Designing a minibinder for the BTB domain of mimivirus R830

The target is the BTB domain of the putative BTB/POZ domain-containing protein R830 from Acanthamoeba polyphaga mimivirus.

Target sequence: SDLELILVDKTNSLSINVHKVILYSAIPYFTTMFDNFKEKDCPSIKMEVIDVVVVSDIIKSFYGIETNNDP

Starting binder: SSEAAQILELIFAFVYAAAKIQENLDSFSKEEQKELAEVILRIYENATKEVKKMRKNKEILEAFEDITEKELEDFISYIKKRAKKAKKLLKKLS

Backbone model:
Amino acid sequence: SDLELILVDKTNSLSINVHKVILYSAIPYFTTMFDNFKEKDCPSIKMEVIDVVVVSDIIKSFYGIETNNDP
Amino acid sequence: SSEAAQILELIFAFVYAAAKIQENLDSFSKEEQKELAEVILRIYENATKEVKKMRKNKEILEAFEDITEKELEDFISYIKKRAKKAKKLLKKLS
């Protein structure tokens, strides 16, 4: 992984390490979750979500995440 | 509900991103190709699970005016076709 994705809801935040190429390819398909992506080479990206726990569980499953560094 | 809409948008975004990367996988190193193929397959598998949960929940389907049950079925079929190809690629990379 080479990018920190910071998930934020009204009360919580959580950070997930993700692959930059996958997340950047997905960004154009979001309409409401990403506020301002102006730079290609940001070390982290903030994503506003309704429920950090639900969204993080989904993204973690997509990623396998913490991936090659997991056992 | 607005939670369900956000989850579906997340699923669409990651599936389409995975498909785009899959089509351009040759542009990455062999080690990256294997790692990306594994992630792509996880995206496809888990997106399918989430879409199937939504398809089973008629209250959610009835709340969505933009998405029908058939459209979700077509999306699952699309994912399965992409996953089959990605599995072949991963096998060759192994």

All structures and binding effects described here are computed, not measured.

1. Q: The template, meaning the best design so far, is initially the starting binder. In helix 1, its E3 lies near the like-charged target D51. In helix 2, its V39 touches target I22 and Y63. Is E3L+V39T predicted to be a stronger binder?

A: Yes, it is predicted to be stronger, and it becomes the template. L3 rests against target I50 and D51, while T39 keeps the valine's contacts and adds target H19. Removing charge repulsion probably helps, and threonine may suit the polar histidine, but the two effects cannot be separated.

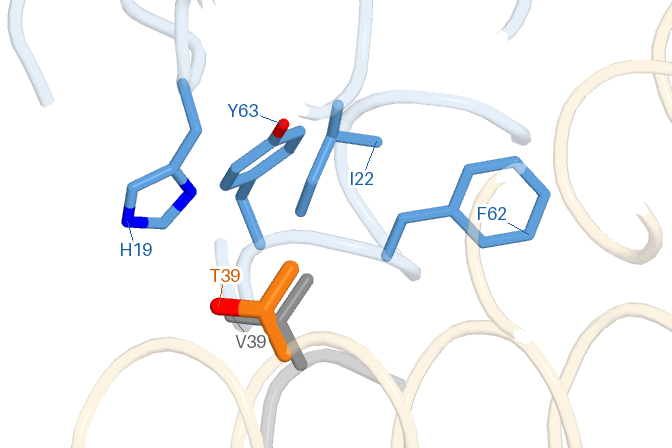
V39T beside target H19, I22, F62 and Y63, with the old side chain gray, the new one orange and target residues blue. Here and below, any dashes link polar atoms that lie close in one sampled model; only those that persist from model to model count as bonds in the text.

2. Q: In helix 2, binder E35 touches and hydrogen-bonds to target H19, and binder E50 lies against target I58. Does E35D+E50Y leave predicted binding intact?

A: Yes, and it improves it, so both replacements are kept. The shorter D35 retains the hydrogen bond, and Y50 reaches target P71 as well as I58. An aromatic ring plausibly covers these nonpolar residues better than a carboxylate does.

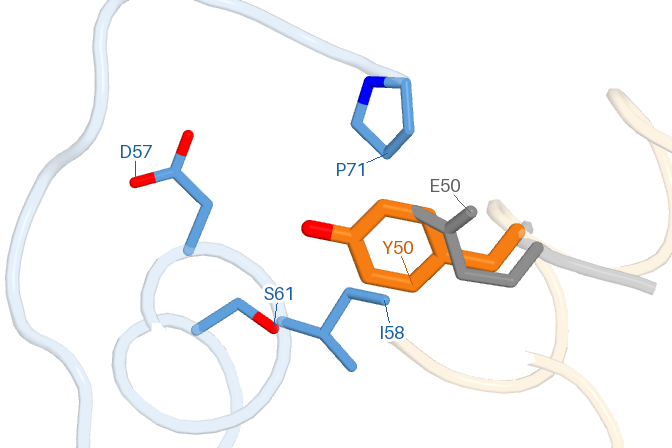
E50Y with target D57, I58, S61 and P71.

3. Q: Binder A17 in helix 1 touches target S25 and A26, and binder K53 in helix 2 forms a salt bridge with target D70. Does A17G+K53R compromise modelled binding?

A: No, it is about the same, and the template stands. G17 only grazes the target and R53 finds no stable partner, while binder K20 and I21 gain contact with target S25. These gains may offset the losses, or the salt bridge may contribute little.

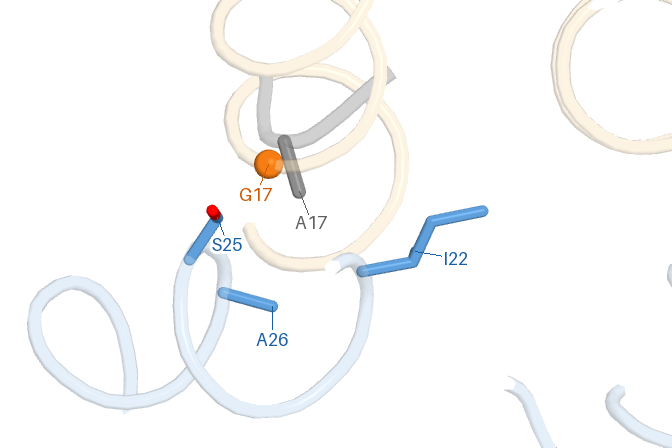
A17G with target I22, S25 and A26.

4. Q: Binder I43 in helix 2 sits against target I22 and F62, and binder K53 pairs with target D70. Would one expect I43Q+K53E to bind less well than the template?

A: Yes, far weaker binding is predicted, and the candidate is dropped. It has no reliable modelled placement, so its contacts are unknown. Glutamine would bring a polar amide to a hydrophobic patch, and glutamate could repel D70. Either may be responsible.

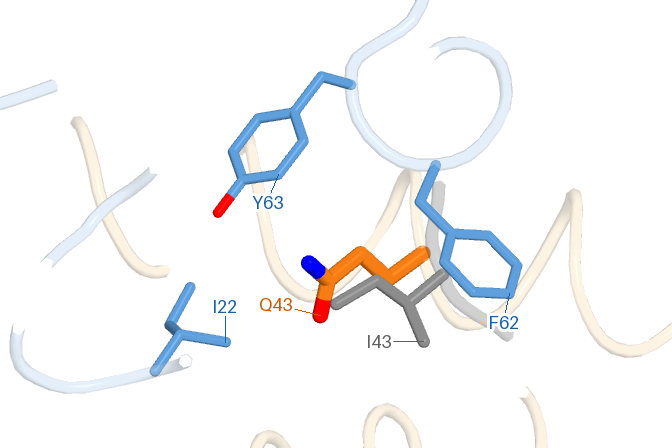
I43Q with target I22, F62 and Y63.

5. Q: In helix 1, binder L10 touches target F30, I58 and I59, and binder F14 touches target I22, F30 and F62. Is L10Q+F14L predicted to be better, worse or equivalent?

A: Much worse, with no trustworthy bound arrangement, so the template stays. Both positions face the target's hydrophobic center. Burying glutamine there is probably costly, and leucine may leave part of the phenyl ring's space empty.

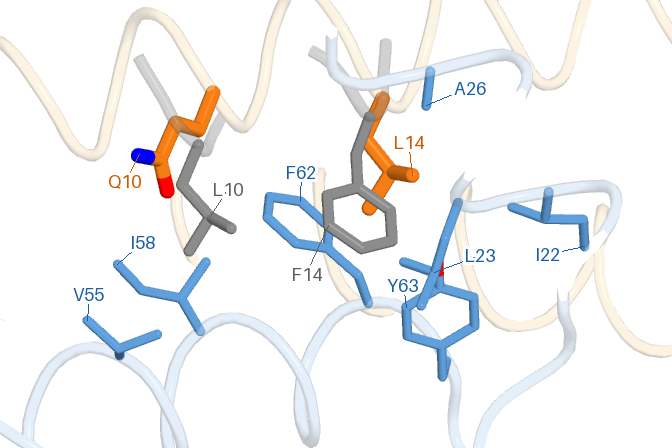
L10Q and F14L amid target I22, L23, A26, V55, I58, F62 and Y63.

6. Q: Further along helix 1, binder A13 touches target F30, and binder Y16 touches target Y29. With A13D+Y16F, would the modelled binder hold the target more firmly?

A: No, less firmly, and neither replacement is kept. D13 meets target A26 instead, and F16 has no lasting contact. Binder Q6 also loses target M33, while binder E9 loses target F30 and its hydrogen bond to the target's T31 backbone. A larger, charged residue at 13 may push this stretch away, though the missing tyrosine hydroxyl could also matter.

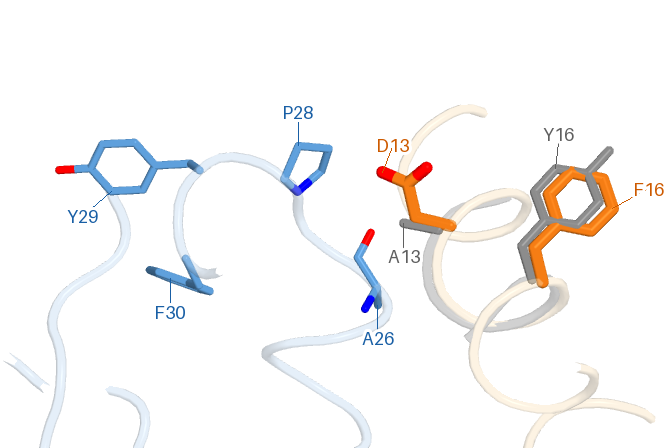
A13D and Y16F with target A26, P28, Y29 and F30.

7. Q: Binder Q6 in helix 1 touches target M33, V49 and I50 and hydrogen-bonds to the I50 backbone. Binder F14 lies among target I22, F30 and F62. Is Q6H+F14N a stronger binder in the prediction?

A: No, it is predicted to be far weaker and is discarded. Its position on the target is uncertain. Histidine may not reproduce glutamine's backbone hydrogen bond, and the small, polar asparagine seems a poor substitute for a buried ring.

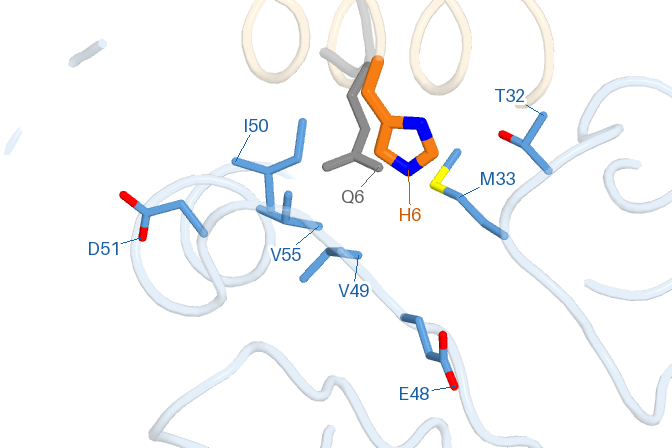
Q6H, overlaid on the template's pose, with target T32, M33, E48, V49, I50, D51 and V55.

8. Q: Binder L10 contacts target F30, I58 and I59, and binder A13, a helical turn away, also contacts F30. Does L10V+A13G preserve computed binding?

A: Yes, and it improves it, giving a new template. V10 touches target M33 and I59, while G13 only brushes target A26, Y29 and F30. Binder F14 gains target I59 and binder A17 gains target I22, although binder E9 loses target M33. The smaller residues may let helix 1 settle closer. Valine also stays nonpolar, unlike the earlier glutamine, and glycine avoids aspartate's bulk and charge.

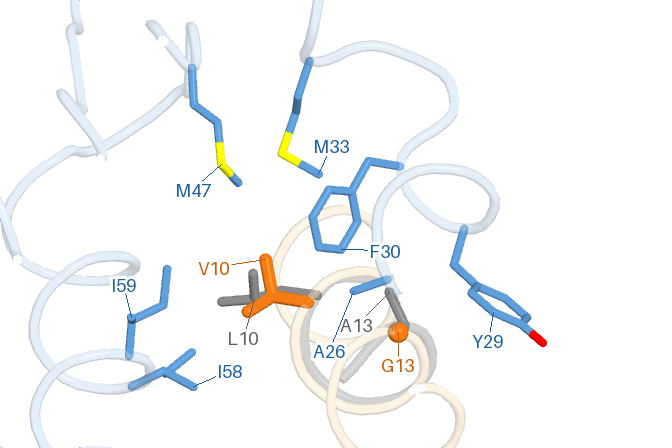
L10V and A13G with target A26, Y29, F30, M33, M47, I58 and I59.

9. Q: Binder I21 in helix 1 touches target V21 and I22. Binder N46 in helix 2 touches target S61 and F62 and hydrogen-bonds to the S61 backbone. Does I21V+N46Q compromise predicted binding?

A: No, it is essentially unchanged, and the template remains. The valine keeps the isoleucine's contacts, and Q46 keeps its neighbors but loses the hydrogen bond. There may be compensation elsewhere: binder Y50 now hydrogen-bonds to target S61, binder E9 reaches target M33, and binder L36 reaches target V21.

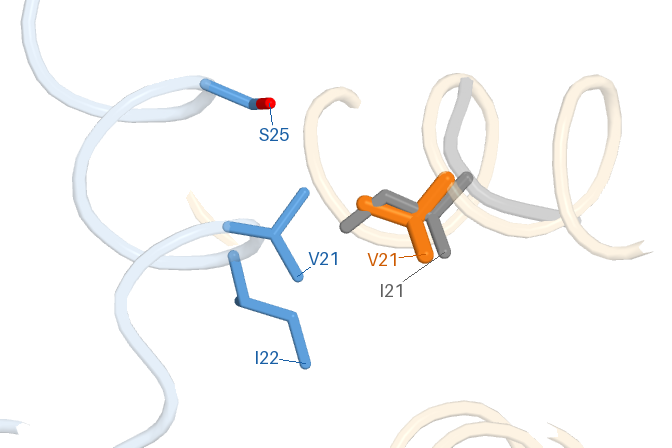
Binder I21V with target V21, I22 and S25.

10. Q: Neither binder S27 in helix 1 nor binder I60 in helix 3 has a persistent target contact. Is S27E+I60V predicted to bind less well than the template?

A: No, comparable binding is predicted, so the template is retained. The new residues also make no stable contact, which probably explains the indifference.

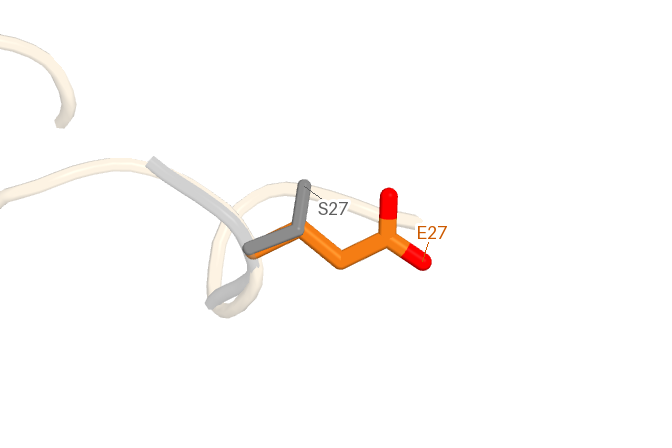
S27E, with no target residue near enough to draw.

11. Q: In helix 1, binder E9 touches target F30 and hydrogen-bonds to target T31. Binder A17 fits against target I22, S25 and A26. Is E9Q+A17L better, worse or equivalent in the model?

A: Far worse, with no dependable binding geometry, and it is set aside. Position 17 tolerated glycine, so crowding by the larger leucine is a reasonable suspicion. Glutamine can still hydrogen-bond, but a cost from losing the charge at 9 cannot be excluded.

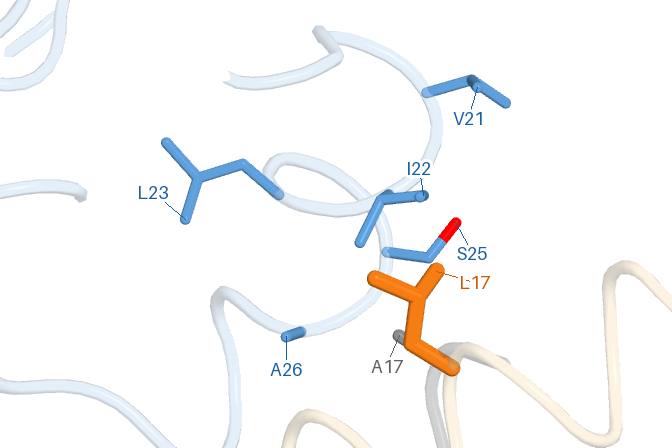
A17L with target V21, I22, L23, S25 and A26.

12. Q: Binder F14 now contacts target I22, F30, I59 and F62, and binder F28, in the loop after helix 1, touches target V21. Would F14K+F28M be expected to grip the target more firmly?

A: No, much less firmly, and the template stays. No convincing complex emerges. Lysine would bury a charge among hydrophobic residues, while methionine is a milder change. Every candidate lacking F14 fares very poorly in the predictions, suggesting that the ring matters, although each carries a second replacement.

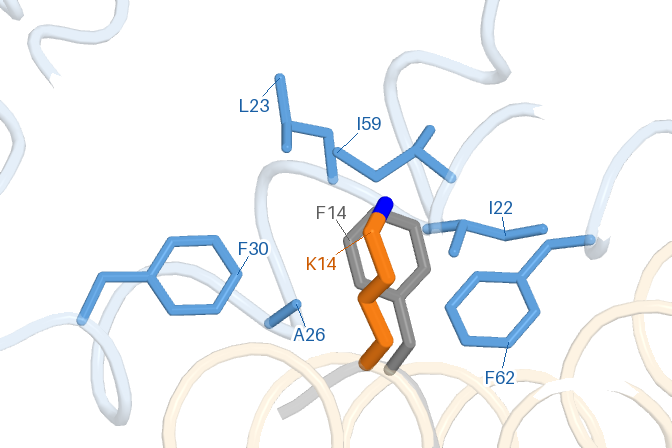
F14K, overlaid on the template's pose, with target I22, L23, A26, F30, I59 and F62.

13. Q: Binder I43 touches target I22 and F62, and binder K53 pairs with target D70 and touches target P71. Is I43V+K53R predicted to bind more strongly?

A: No, it binds about as well in the model and is not adopted. V43 keeps only F62, and R53 again has no stable contact. Set beside I43Q+K53E, this suggests that losing these contacts is tolerable, whereas polarity at 43, negative charge at 53, or both together are not.

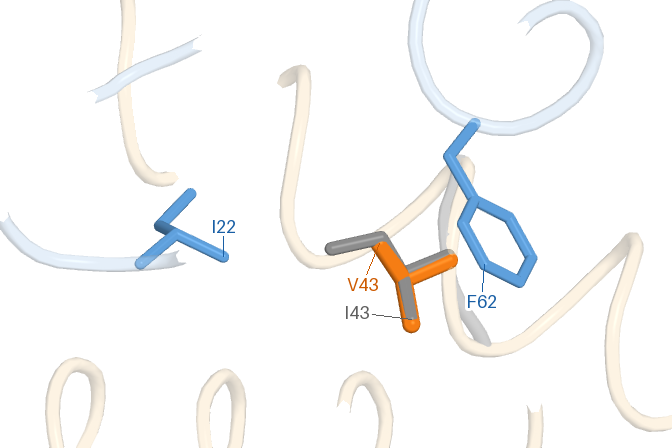
I43V with target I22 and F62.

14. Q: Binder D35 hydrogen-bonds to target H19, and binder Y50 covers target I58 and P71. Does D35N+Y50F leave modelled binding intact?

A: Yes, essentially untouched, and the template is unchanged. N35 keeps the hydrogen bond, and F50 touches target I58 and S61. Apparently neither the charge at 35 nor the hydroxyl at 50 is essential.

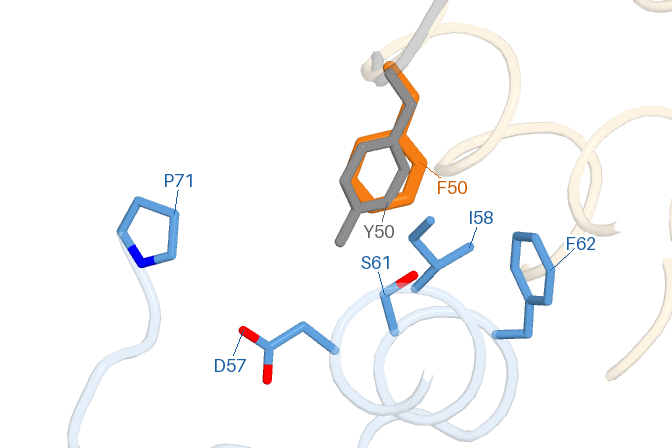
Y50F with target D57, I58, S61, F62 and P71.

15. Q: Binder I7 in helix 1 touches target V54 and I58, and binder R42 in helix 2 lies against target F62 and Y63. Does I7M+R42E compromise computed binding?

A: No, it holds about level, so the template stands. M7 keeps the same partners, and E42 keeps F62. Binder I11 gains target I58, while binder E9 loses its hydrogen bond to target T31. The charge reversal may be tolerated because R42 has no salt bridge with the target to lose.

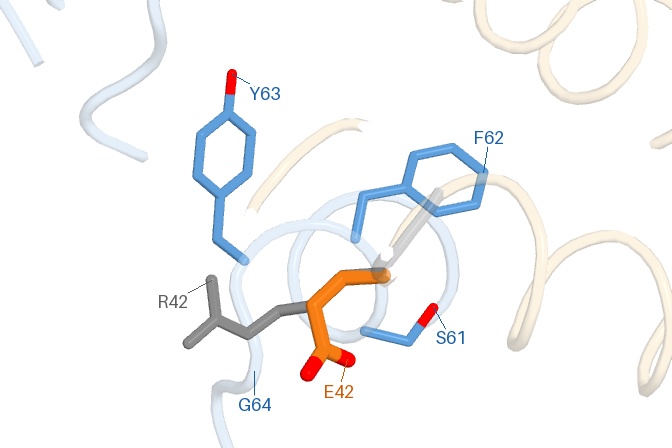
R42E with target S61, F62, Y63 and G64.

16. Q: Binder T39 touches target H19, I22 and Y63, and binder Y50 touches target I58 and P71. Would one expect T39I+Y50E to bind less well?

A: Yes, weaker binding is predicted, and the candidate is not carried forward. I39 keeps the same neighbors, but E50 hardly reaches I58. Binder D35 loses its hydrogen bond to target H19, binder L36 loses H19, and binder I43 loses target I22. Isoleucine's bulk may displace helix 2, and the return to glutamate undoes the aromatic packing introduced in candidate 2.

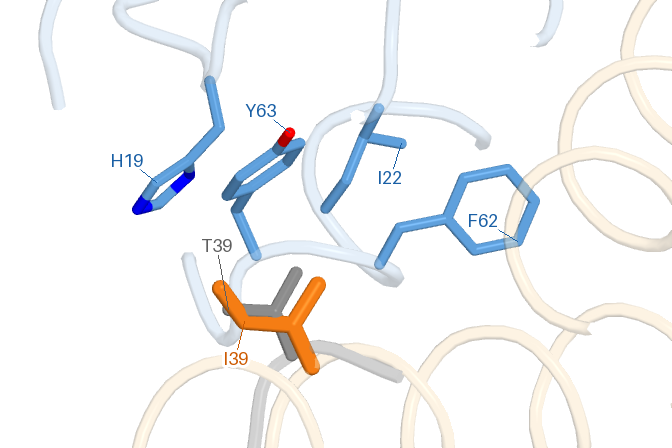
T39I with target H19, I22, F62 and Y63.

17. Q: In helix 2, binder L36 contacts target H19 and I22, and binder A47 only skims target F62. Is L36H+A47D predicted to be better, worse or equivalent?

A: Far worse, with no reliable placement on the target, and it is dropped. Histidine brings polarity beside I22, and aspartate puts a charge near F62. Either could disrupt the interface or the binder's own helical packing.

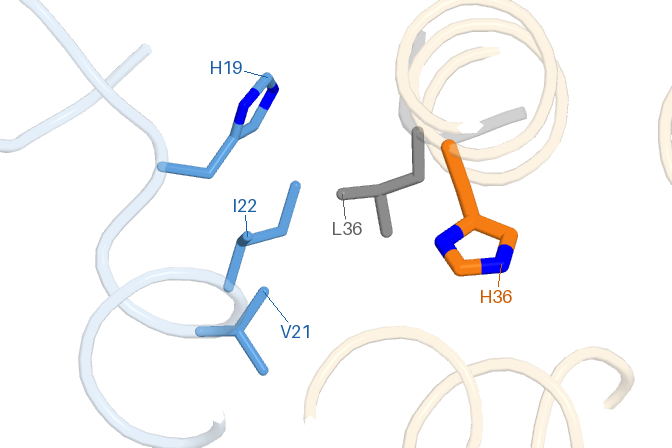
L36H, overlaid on the template's pose, with target H19, V21 and I22.

The best design overall is candidate 8, which carries E3L+L10V+A13G+E35D+V39T+E50Y. It has a confidently modelled interface and is predicted to bind far better than the starting binder.

Final binder: SSLAAQILEVIFGFVYAAAKIQENLDSFSKEEQKDLAETILRIYENATKYVKKMRKNKEILEAFEDITEKELEDFISYIKKRAKKAKKLLKKLS

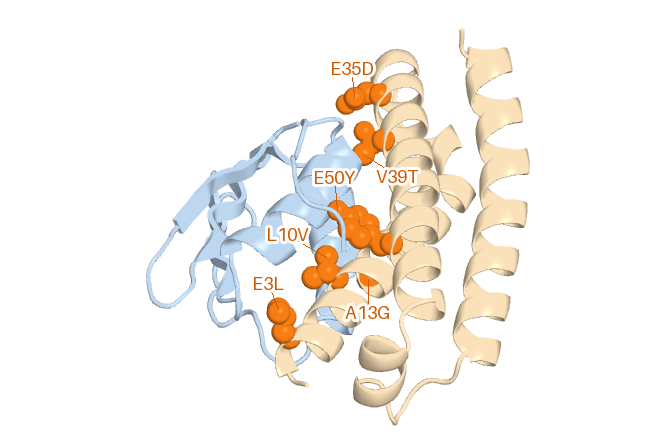
The final complex, with the target pale blue, the binder pale orange and side chains that differ from the start shown as orange spheres.

Because replacements come in pairs, preferences at single positions are inferences. The predictions favor a hydrophobic center on binder helices 1 and 2, facing target I22, F30, I58, I59 and F62. It calls for phenylalanine at binder position 14, a compact nonpolar residue at 10, and aliphatic side chains at 7, 21, 36 and 43. Binder positions 13 and 17 are best kept small, as glycine or alanine.

Around that center, the predictions favor leucine at binder position 3 near target D51, threonine at 39 near target H19, and an aromatic ring at 50 over target I58. The best design also hydrogen-bonds from binder Q6, E9, D35 and N46 to target I50, T31, H19 and S61, respectively. Binder positions 27, 42 and 60 appear forgiving.

The predictions argue against polar or charged residues in the hydrophobic center, extra bulk at binder positions 13, 17 and 39, and acidic residues at 3, 47, 50 and 53.